Researcher: This site on HypA, a bacterial nickel chaperone for hydrogenase maturation, mixes a strand's backbone groups with greasy and acidic side chains. A binder has to cover the greasy parts while compensating any polar groups it takes away from water.

The target sequence is: MHEMAIVNNLLNECEKIAKQKNAKKINAVYVSLGRLSGVEEHYFKEAFNAFVQDENSIYYKAKLYVSVCELELFCFDCAKNCIQEKNEFICKHCSSVNVKVLKGDEMLLNSIELDV

The starting minibinder, 69 residues long, is: NTRRIIIDFDRIRLNGTPVARAMIQYNVASALYETLLAIEARDGALTPRDQARKDALGAEMEEYARQIQ

Backbone model:
């Protein structure tokens, strides 16, 4: 449900841009998912695949390419950036909780590929 | 004739509603705040720096909660 609404917004944005370029088809969509976005990649892909089955759409059979933006912290105690393998807010170098999030909290449309 | 082009975007957020963004920010602040509560319970007190951080997180959570409601 949440992923369906996000995919709907994604494809509406892509379609608006495609029409501005007088494109005939959207071939591919490139997205970044942050680890903290609350969106699960598998369900996001599943929702996208359902939308692109619409034979009448400009995005019929479009491919989705997802990159994951890892959780990155800054530790104030050791002054290092930490790329975390898990959603843990503890510095992996010194175990400090005195950290802030630098990356991993956004979902972005990076690019689209069009036939014009 | 069809030609293929790629358009790159600088920063288009897919979860860009103020409420959706505030919910993510609240959840991060809450997780850090809860970690500091656990340390305080374990040790009986926080260091001055950790206490200041806890207070700042509490204020951030209040601000984000207003944005969500």
């Amino acid at each position: 449900m949440h992923e369906m609404a996000i995919v709907n917004n994604l494809l509406n944005e892509c379609e608006k841009i495609a029409k501005q370029k007088n494109a005939k088809k959207i071939n591919a969509v490139y997205v970044s998912l942050g680890r903290l976005s609350g969106v699960e990649e598998h369900y996001f892909k599943e929702a996208f695949n359902a939308f692109v089955q619409d034979e009448n759409s400009i995005y019929y059979k479009a491919k989705l390419y997802v990159s994951v933006c890892e959780l990155e912290l800054f530790c104030f105690d050791c002054a290092k950036n930490c790329i975390q393998e898990k959603n843990e807010f503890i510095c992996k170098h010194c175990s400090s909780v005195n950290v802030k999030v630098l990356k991993g909290d956004e979902m972005l449309l990076n690019s689209i590929e069009l036939d014009v | 004739n069809t030609r293929r082009i790629i358009i790159d975007f600088d920063r288009i957020r897919l979860n860009g509603t103020p409420v959706a963004r505030a919910m993510i920010q609240y959840n991060v602040a809450s997780a850090l705040y809860e970690t500091l509560l656990a340390i305080e319970a374990r040790d009986g007190a926080l260091t001055p720096r950790d206490q200041a951080r806890k207070d700042a997180l509490g204020a951030e959570m209040e601000e984000y909660a207003r944005q969500i409601q």

How do they meet?

Modeller: The binder's strand and the following loop run along target residues 106 to 116, while its helices reach target F89, V97 and their surroundings. Every structure and outcome here is predicted, and none is measured. Each candidate is made from the incumbent, the best design so far, and compared with it.

Researcher: What does T2A/I12G do?

Modeller: Both are loop positions. T2 rests on target D115, and I12 lies against target L109 and hydrogen bonds to its backbone. Computed binding goes down, so the start remains the incumbent. No reliable bound arrangement emerges. Glycine may cost packing and loosen the loop, but its effect cannot be separated from that of T2A.

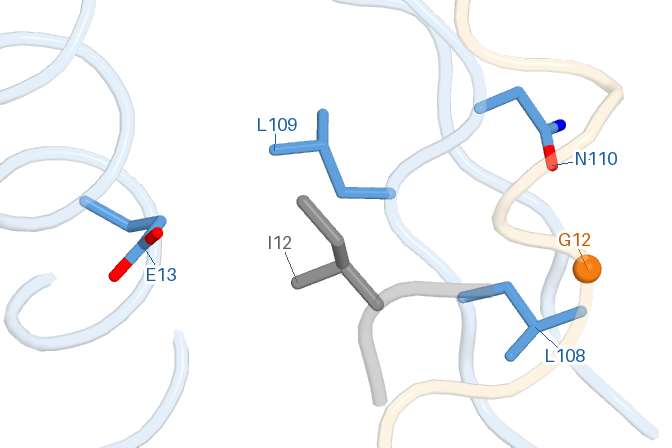
I12G overlaid on the earlier pose near target E13, L108, L109 and N110, with the old side chain gray, the new orange and the target blue. Each close-up shows one of several predicted models, with close polar atoms joined by dashes; the text follows the consensus of the predictions, so the two can differ.

Researcher: And I12Y/L32H?

Modeller: I12 touches target L109, and L32, in the first helix, touches target F89. The pair is predicted to be beneficial and becomes the incumbent. Y12 keeps the old contacts, reaches target I17 and hydrogen bonds to target E13. H32 stays against target F89 and bonds to the backbone of target V97. Each ring offers a packing surface plus a polar group, which plausibly suits this mixed site, though neither earns the credit alone.

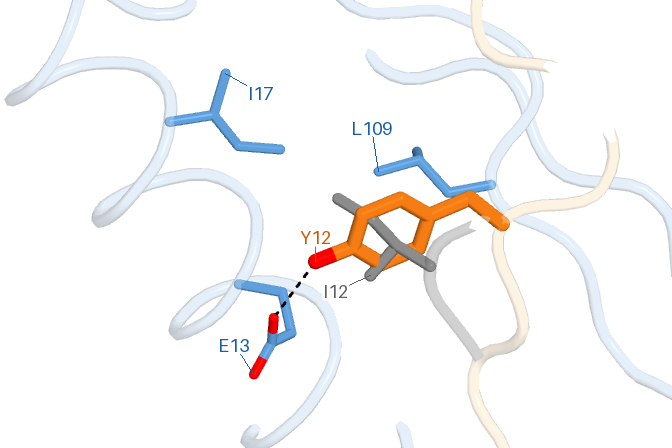
I12Y beside target E13, I17 and L109.

Researcher: How does I6R/E60Q fare?

Modeller: Strand residue I6 leans on target E113, while E60, in the second helix, has no lasting target contact. Computed binding is about unchanged, and the incumbent stays. R6 hydrogen bonds to target S111, but binder R4 loses its salt bridge to target E113, so the changes may cancel.

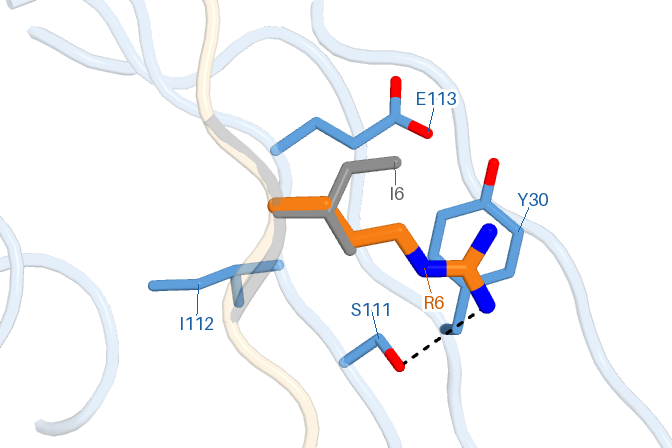
I6R with target Y30, S111, I112 and E113.

Researcher: What about I6Y/R13N?

Modeller: I6 contacts target E113, and loop residue R13 forms a salt bridge with target E106. This candidate is predicted to be neutral and is set aside. Both new side chains hydrogen bond to those same glutamates, which may be an adequate substitute.

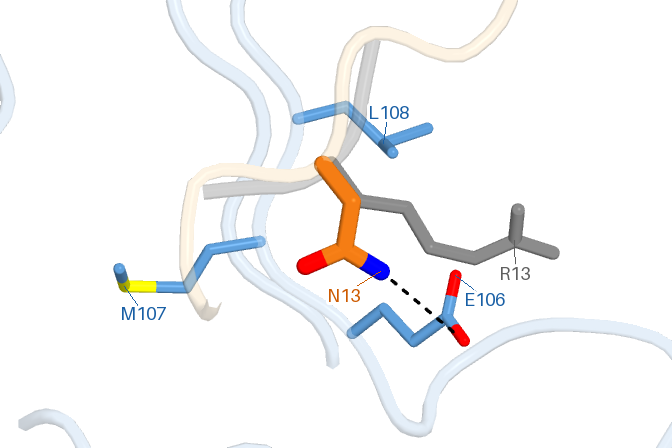
R13N near target E106, M107 and L108.

Researcher: Suppose the mutations are R13L/V19I.

Modeller: R13 pairs with target E106, whereas V19, in the first helix, has no regular partner. Computed binding holds level, and neither mutation is kept. L13 still touches target E106, and binder R21 takes up a salt bridge to it, perhaps compensating for the missing charge.

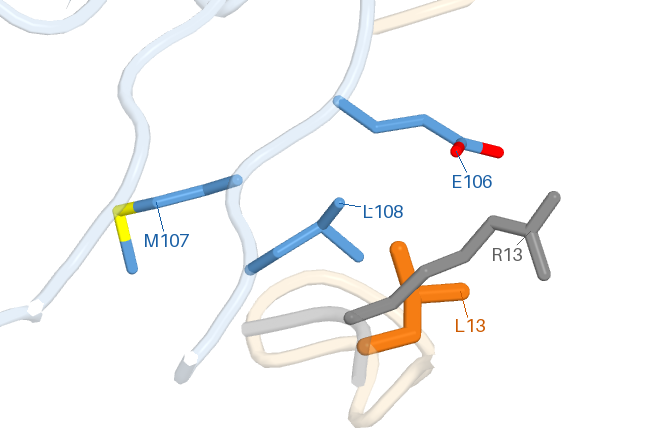
R13L alongside target E106, M107 and L108.

Researcher: What happens with R3W/I7Q, both in the strand?

Modeller: R3 pairs backbones with target V116. I7 does so with target I112, and also packs against that residue and target K21. The pair is predicted to be deleterious and is dropped. Q7 only grazes target N110 and S111, W3 pairs with target L114 instead, and binder T2 and R4 lose contacts. The strand appears to slip out of register, possibly for want of a hydrophobic anchor at position 7, although the bulky tryptophan could contribute.

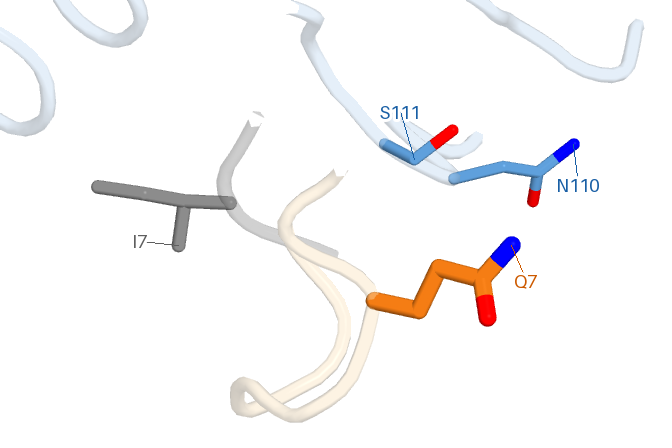
I7Q near target N110 and S111, with the old binder overlaid on the new pose.

Researcher: And I5R/Y12Q?

Modeller: Strand residue I5 sits against target L114 and V116, and Y12 engages target E13, I17 and L109. Computed binding stays about the same, leaving the incumbent in place. R5 approaches the like charge of target K21, and Q12 lacks the bond to target E13. Both keep their backbone hydrogen bonds, which may be why these apparent costs are tolerated.

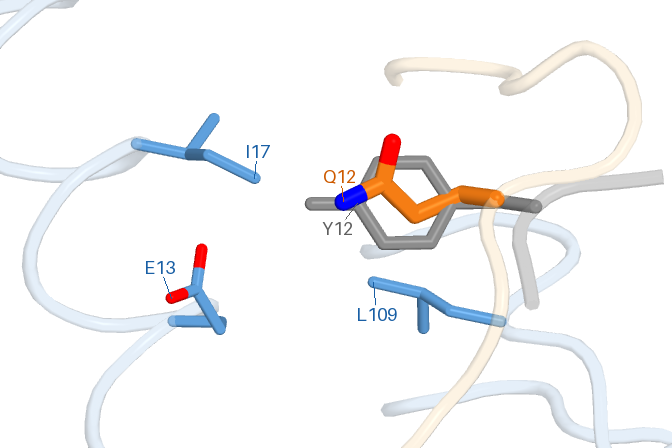
Y12Q with target E13, I17 and L109.

Researcher: Where does I5F/R49F land?

Modeller: I5 contacts target L114 and V116. R49, in the second helix, forms a salt bridge with target D77 and touches target N98. Computed binding goes down, so the incumbent stands. F5 keeps its contacts and adds target K21, but F49 finds no steady partner, and binder H32 and D50 lose contacts with target V97. That suggests trouble on the helical side, without isolating R49F.

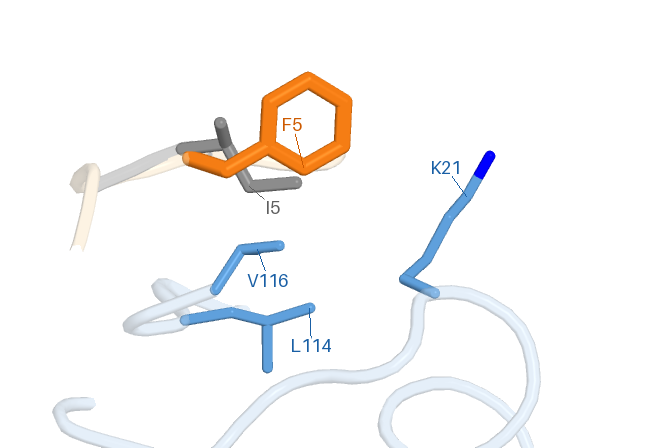
I5F among target K21, L114 and V116.

Researcher: What follows from R3M/I6A?

Modeller: R3 bonds to the backbone of target V116, and I6 meets target E113. The combination is predicted to be neutral and is not retained. M3 keeps the backbone bond, while A6 makes only faint contact and binder R4 loses its salt bridge to target E113. Strand pairing probably matters more here than these side chains do.

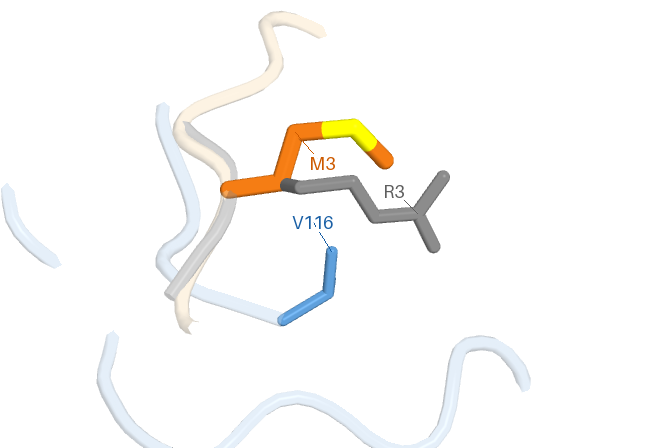
R3M beside target V116.

Researcher: How about I6R/N15A?

Modeller: I6 lies on target E113, and loop residue N15 just brushes target M107. Computed binding is essentially unchanged, as is the incumbent. R6 now contacts target Y30 and hydrogen bonds to target S111, while A15 stays marginal. It looks like an even exchange of contacts.

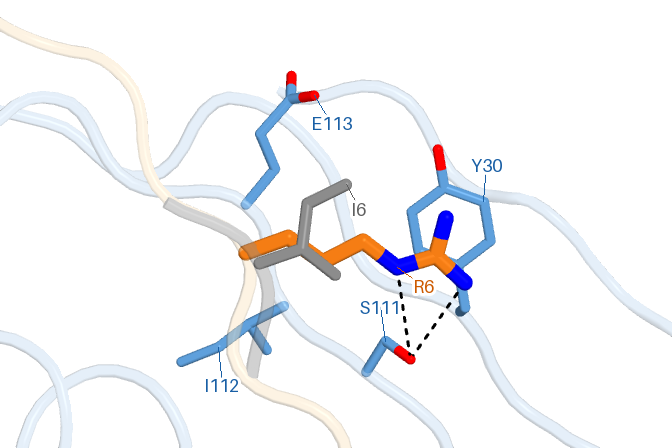
I6R near target Y30, S111, I112 and E113.

Researcher: And G16Y/T35M?

Modeller: Loop residue G16 skims target N9. T35, in the first helix, packs against target F89 and I90 and hydrogen bonds to the former's backbone. This candidate is predicted to be deleterious and is discarded. Y16 hardly engages, and M35 extends to target E88 and V97 but loses the hydrogen bond. Extra packing may not replace a well-placed hydroxyl, or the loop may need glycine's flexibility.

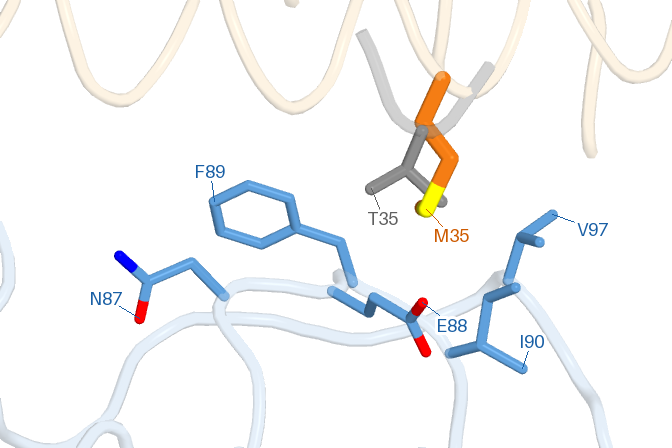
T35M with target N87, E88, F89, I90 and V97.

Researcher: What does R13M/N15Y give?

Modeller: R13 has its salt bridge to target E106, and N15 is at the fringe of target M107. Computed binding holds steady, so neither carries forward. M13 lies against target E106 and L108, and Y15 gains a backbone-mediated hydrogen bond with target N9. The salt bridge seems dispensable.

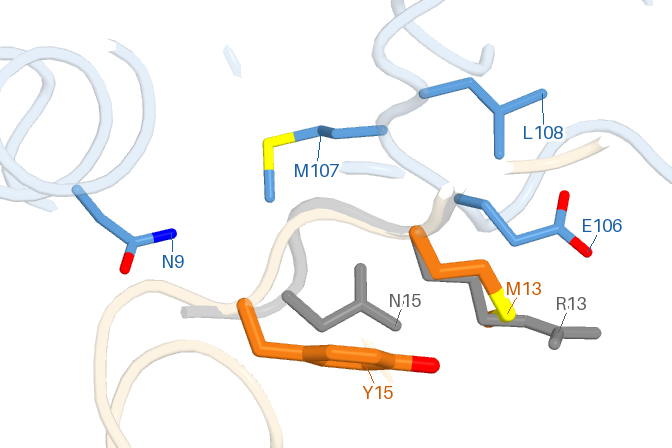
R13M and N15Y near target N9, E106, M107 and L108.

Researcher: Back in the strand, what about I6V/F9M?

Modeller: I6 touches target E113. F9 nestles against target I17 and L109 through I112, pairing backbones with target N110. The result is predicted to be neutral, and the incumbent remains. V6 keeps its contact, and M9 retains target I17, L109 and N110, including the backbone bond. A flexible hydrophobic chain apparently fills enough of the ring's space.

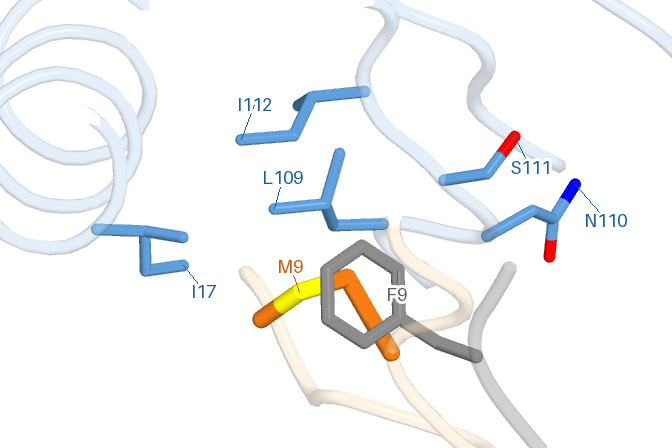
F9M against target I17, L109, N110, S111 and I112.

Researcher: How does R13S/N15A compare?

Modeller: Again R13 pairs with target E106, and N15 scarcely reaches target M107. Computed binding goes up, making this the incumbent. Both small residues only brush target M107, with S13 also near target L108, so the contacts do not explain the gain. N15A also appears in a neutral candidate, which points toward serine or the combination without settling it.

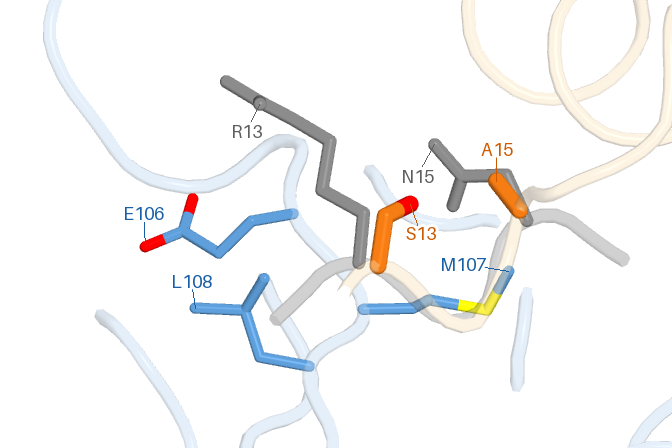
R13S and N15A beside target E106, M107 and L108.

Researcher: And L14Q/R49K?

Modeller: Loop residue L14 sits among target L10, M107, L108 and L109, pairing backbones with target M107. R49 bridges to target D77. Computed binding goes down sharply, and the candidate is rejected. Q14 and K49 keep only glancing contacts, and binder Y12 loses its hydrogen bonds to target E13 and L109. A polar amide in that greasy cluster probably unseats the loop, though the lost salt bridge may share the blame.

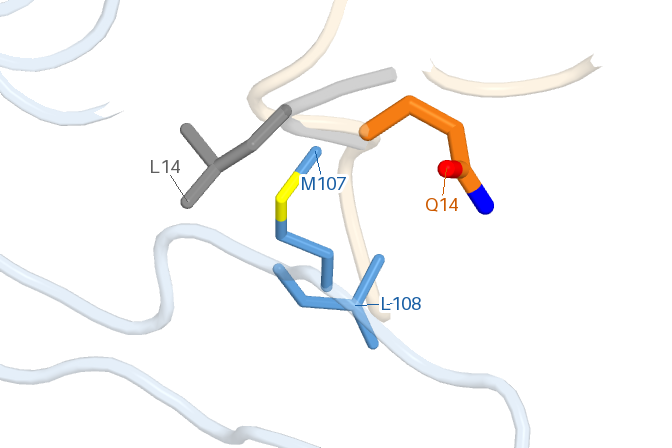
L14Q near target M107 and L108, with the old binder overlaid on the new pose.

Researcher: What is the outcome for R3M/F9Y?

Modeller: R3 pairs with target V116, and F9 packs by target I17, L109 and I112. The pair is predicted to be deleterious, so the incumbent holds. Y9 only skims target E13 and I17, and M3 shifts to target L114, suggesting another slipped strand. Since R3M is tolerated in an earlier candidate, the likelier cause is tyrosine's hydroxyl, which is costly to bury without a partner.

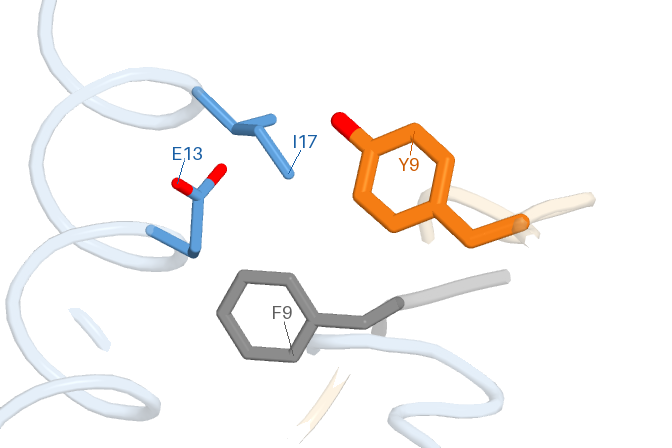
F9Y near target E13 and I17, with the old binder overlaid on the new pose.

Researcher: What about R3E/R53L?

Modeller: R3 bonds to the backbone of target V116. R53, in the second helix, hydrogen bonds to target N98 and the backbone of target V99. Computed binding goes up, and both mutations join the incumbent. E3 preserves the backbone pairing, while L53 trades polar bonds for packing against target V97. That hydrophobic contact is a plausible reason, but the two mutations are not separated.

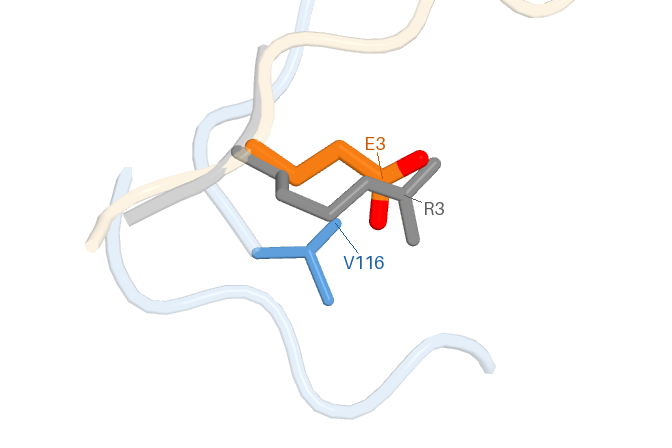
R3E next to target V116.

Researcher: And T2R/E40R?

Modeller: T2 rests on target D115, and E40, in the first helix, has no consistent target contact. These are predicted to be neutral and are left out. R2 merely grazes target V116 and R40 stays unengaged, so the added charges seem to find no useful partner.

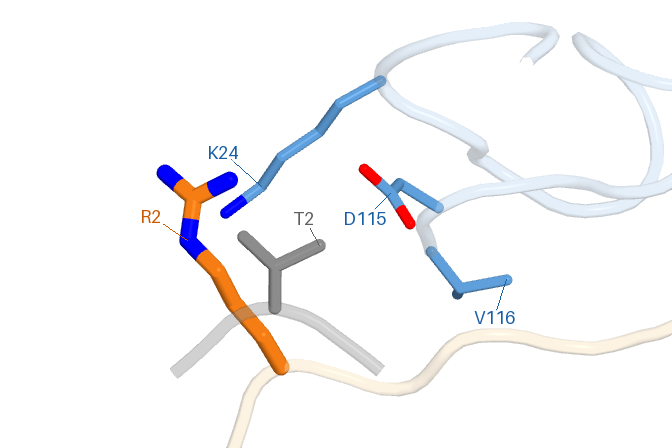
T2R near target K24, D115 and V116.

Researcher: Which design is best overall?

Modeller: The one carrying R3E/I12Y/R13S/N15A/L32H/R53L. Its computed binding is far better than the start's, and its interface is predicted with confidence.

Its sequence is: NTERIIIDFDRYSLAGTPVARAMIQYNVASAHYETLLAIEARDGALTPRDQALKDALGAEMEEYARQIQ

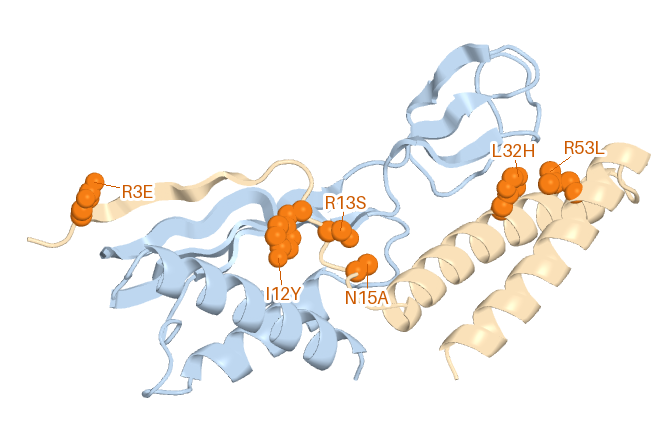
The whole final complex, with the target pale blue, the binder pale orange and side chains that differ from the start as orange spheres.

Researcher: So what does this target want from a binder?

Modeller: The predictions favor a strand and loop held in register, with binder positions 3, 5, 7, 9, 12 and 14 pairing backbones along target M107 to V116. Hydrophobic side chains at binder I7, F9 and L14 appear to anchor that pairing, with methionine tolerated at 9. Tyrosine at 12 adds a hydrogen bond to target E13, though it is not essential. Binder positions 3, 6 and 13 accept varied chemistry, and small residues at 13 and 15 are favored together.

On the helices, the favored design covers target F89, I90 and V97, using binder H32 and T35 for both packing and hydrogen bonds to the target backbone, L53 for hydrophobic contact, and R49 for a salt bridge to target D77.

Because the mutations come in pairs, the warnings are inferences. The predictions disfavor candidates that put polar groups at binder 7, 9 or 14, place glycine at 12, add bulk at 16 and 35 together, or give up the arginine at 49.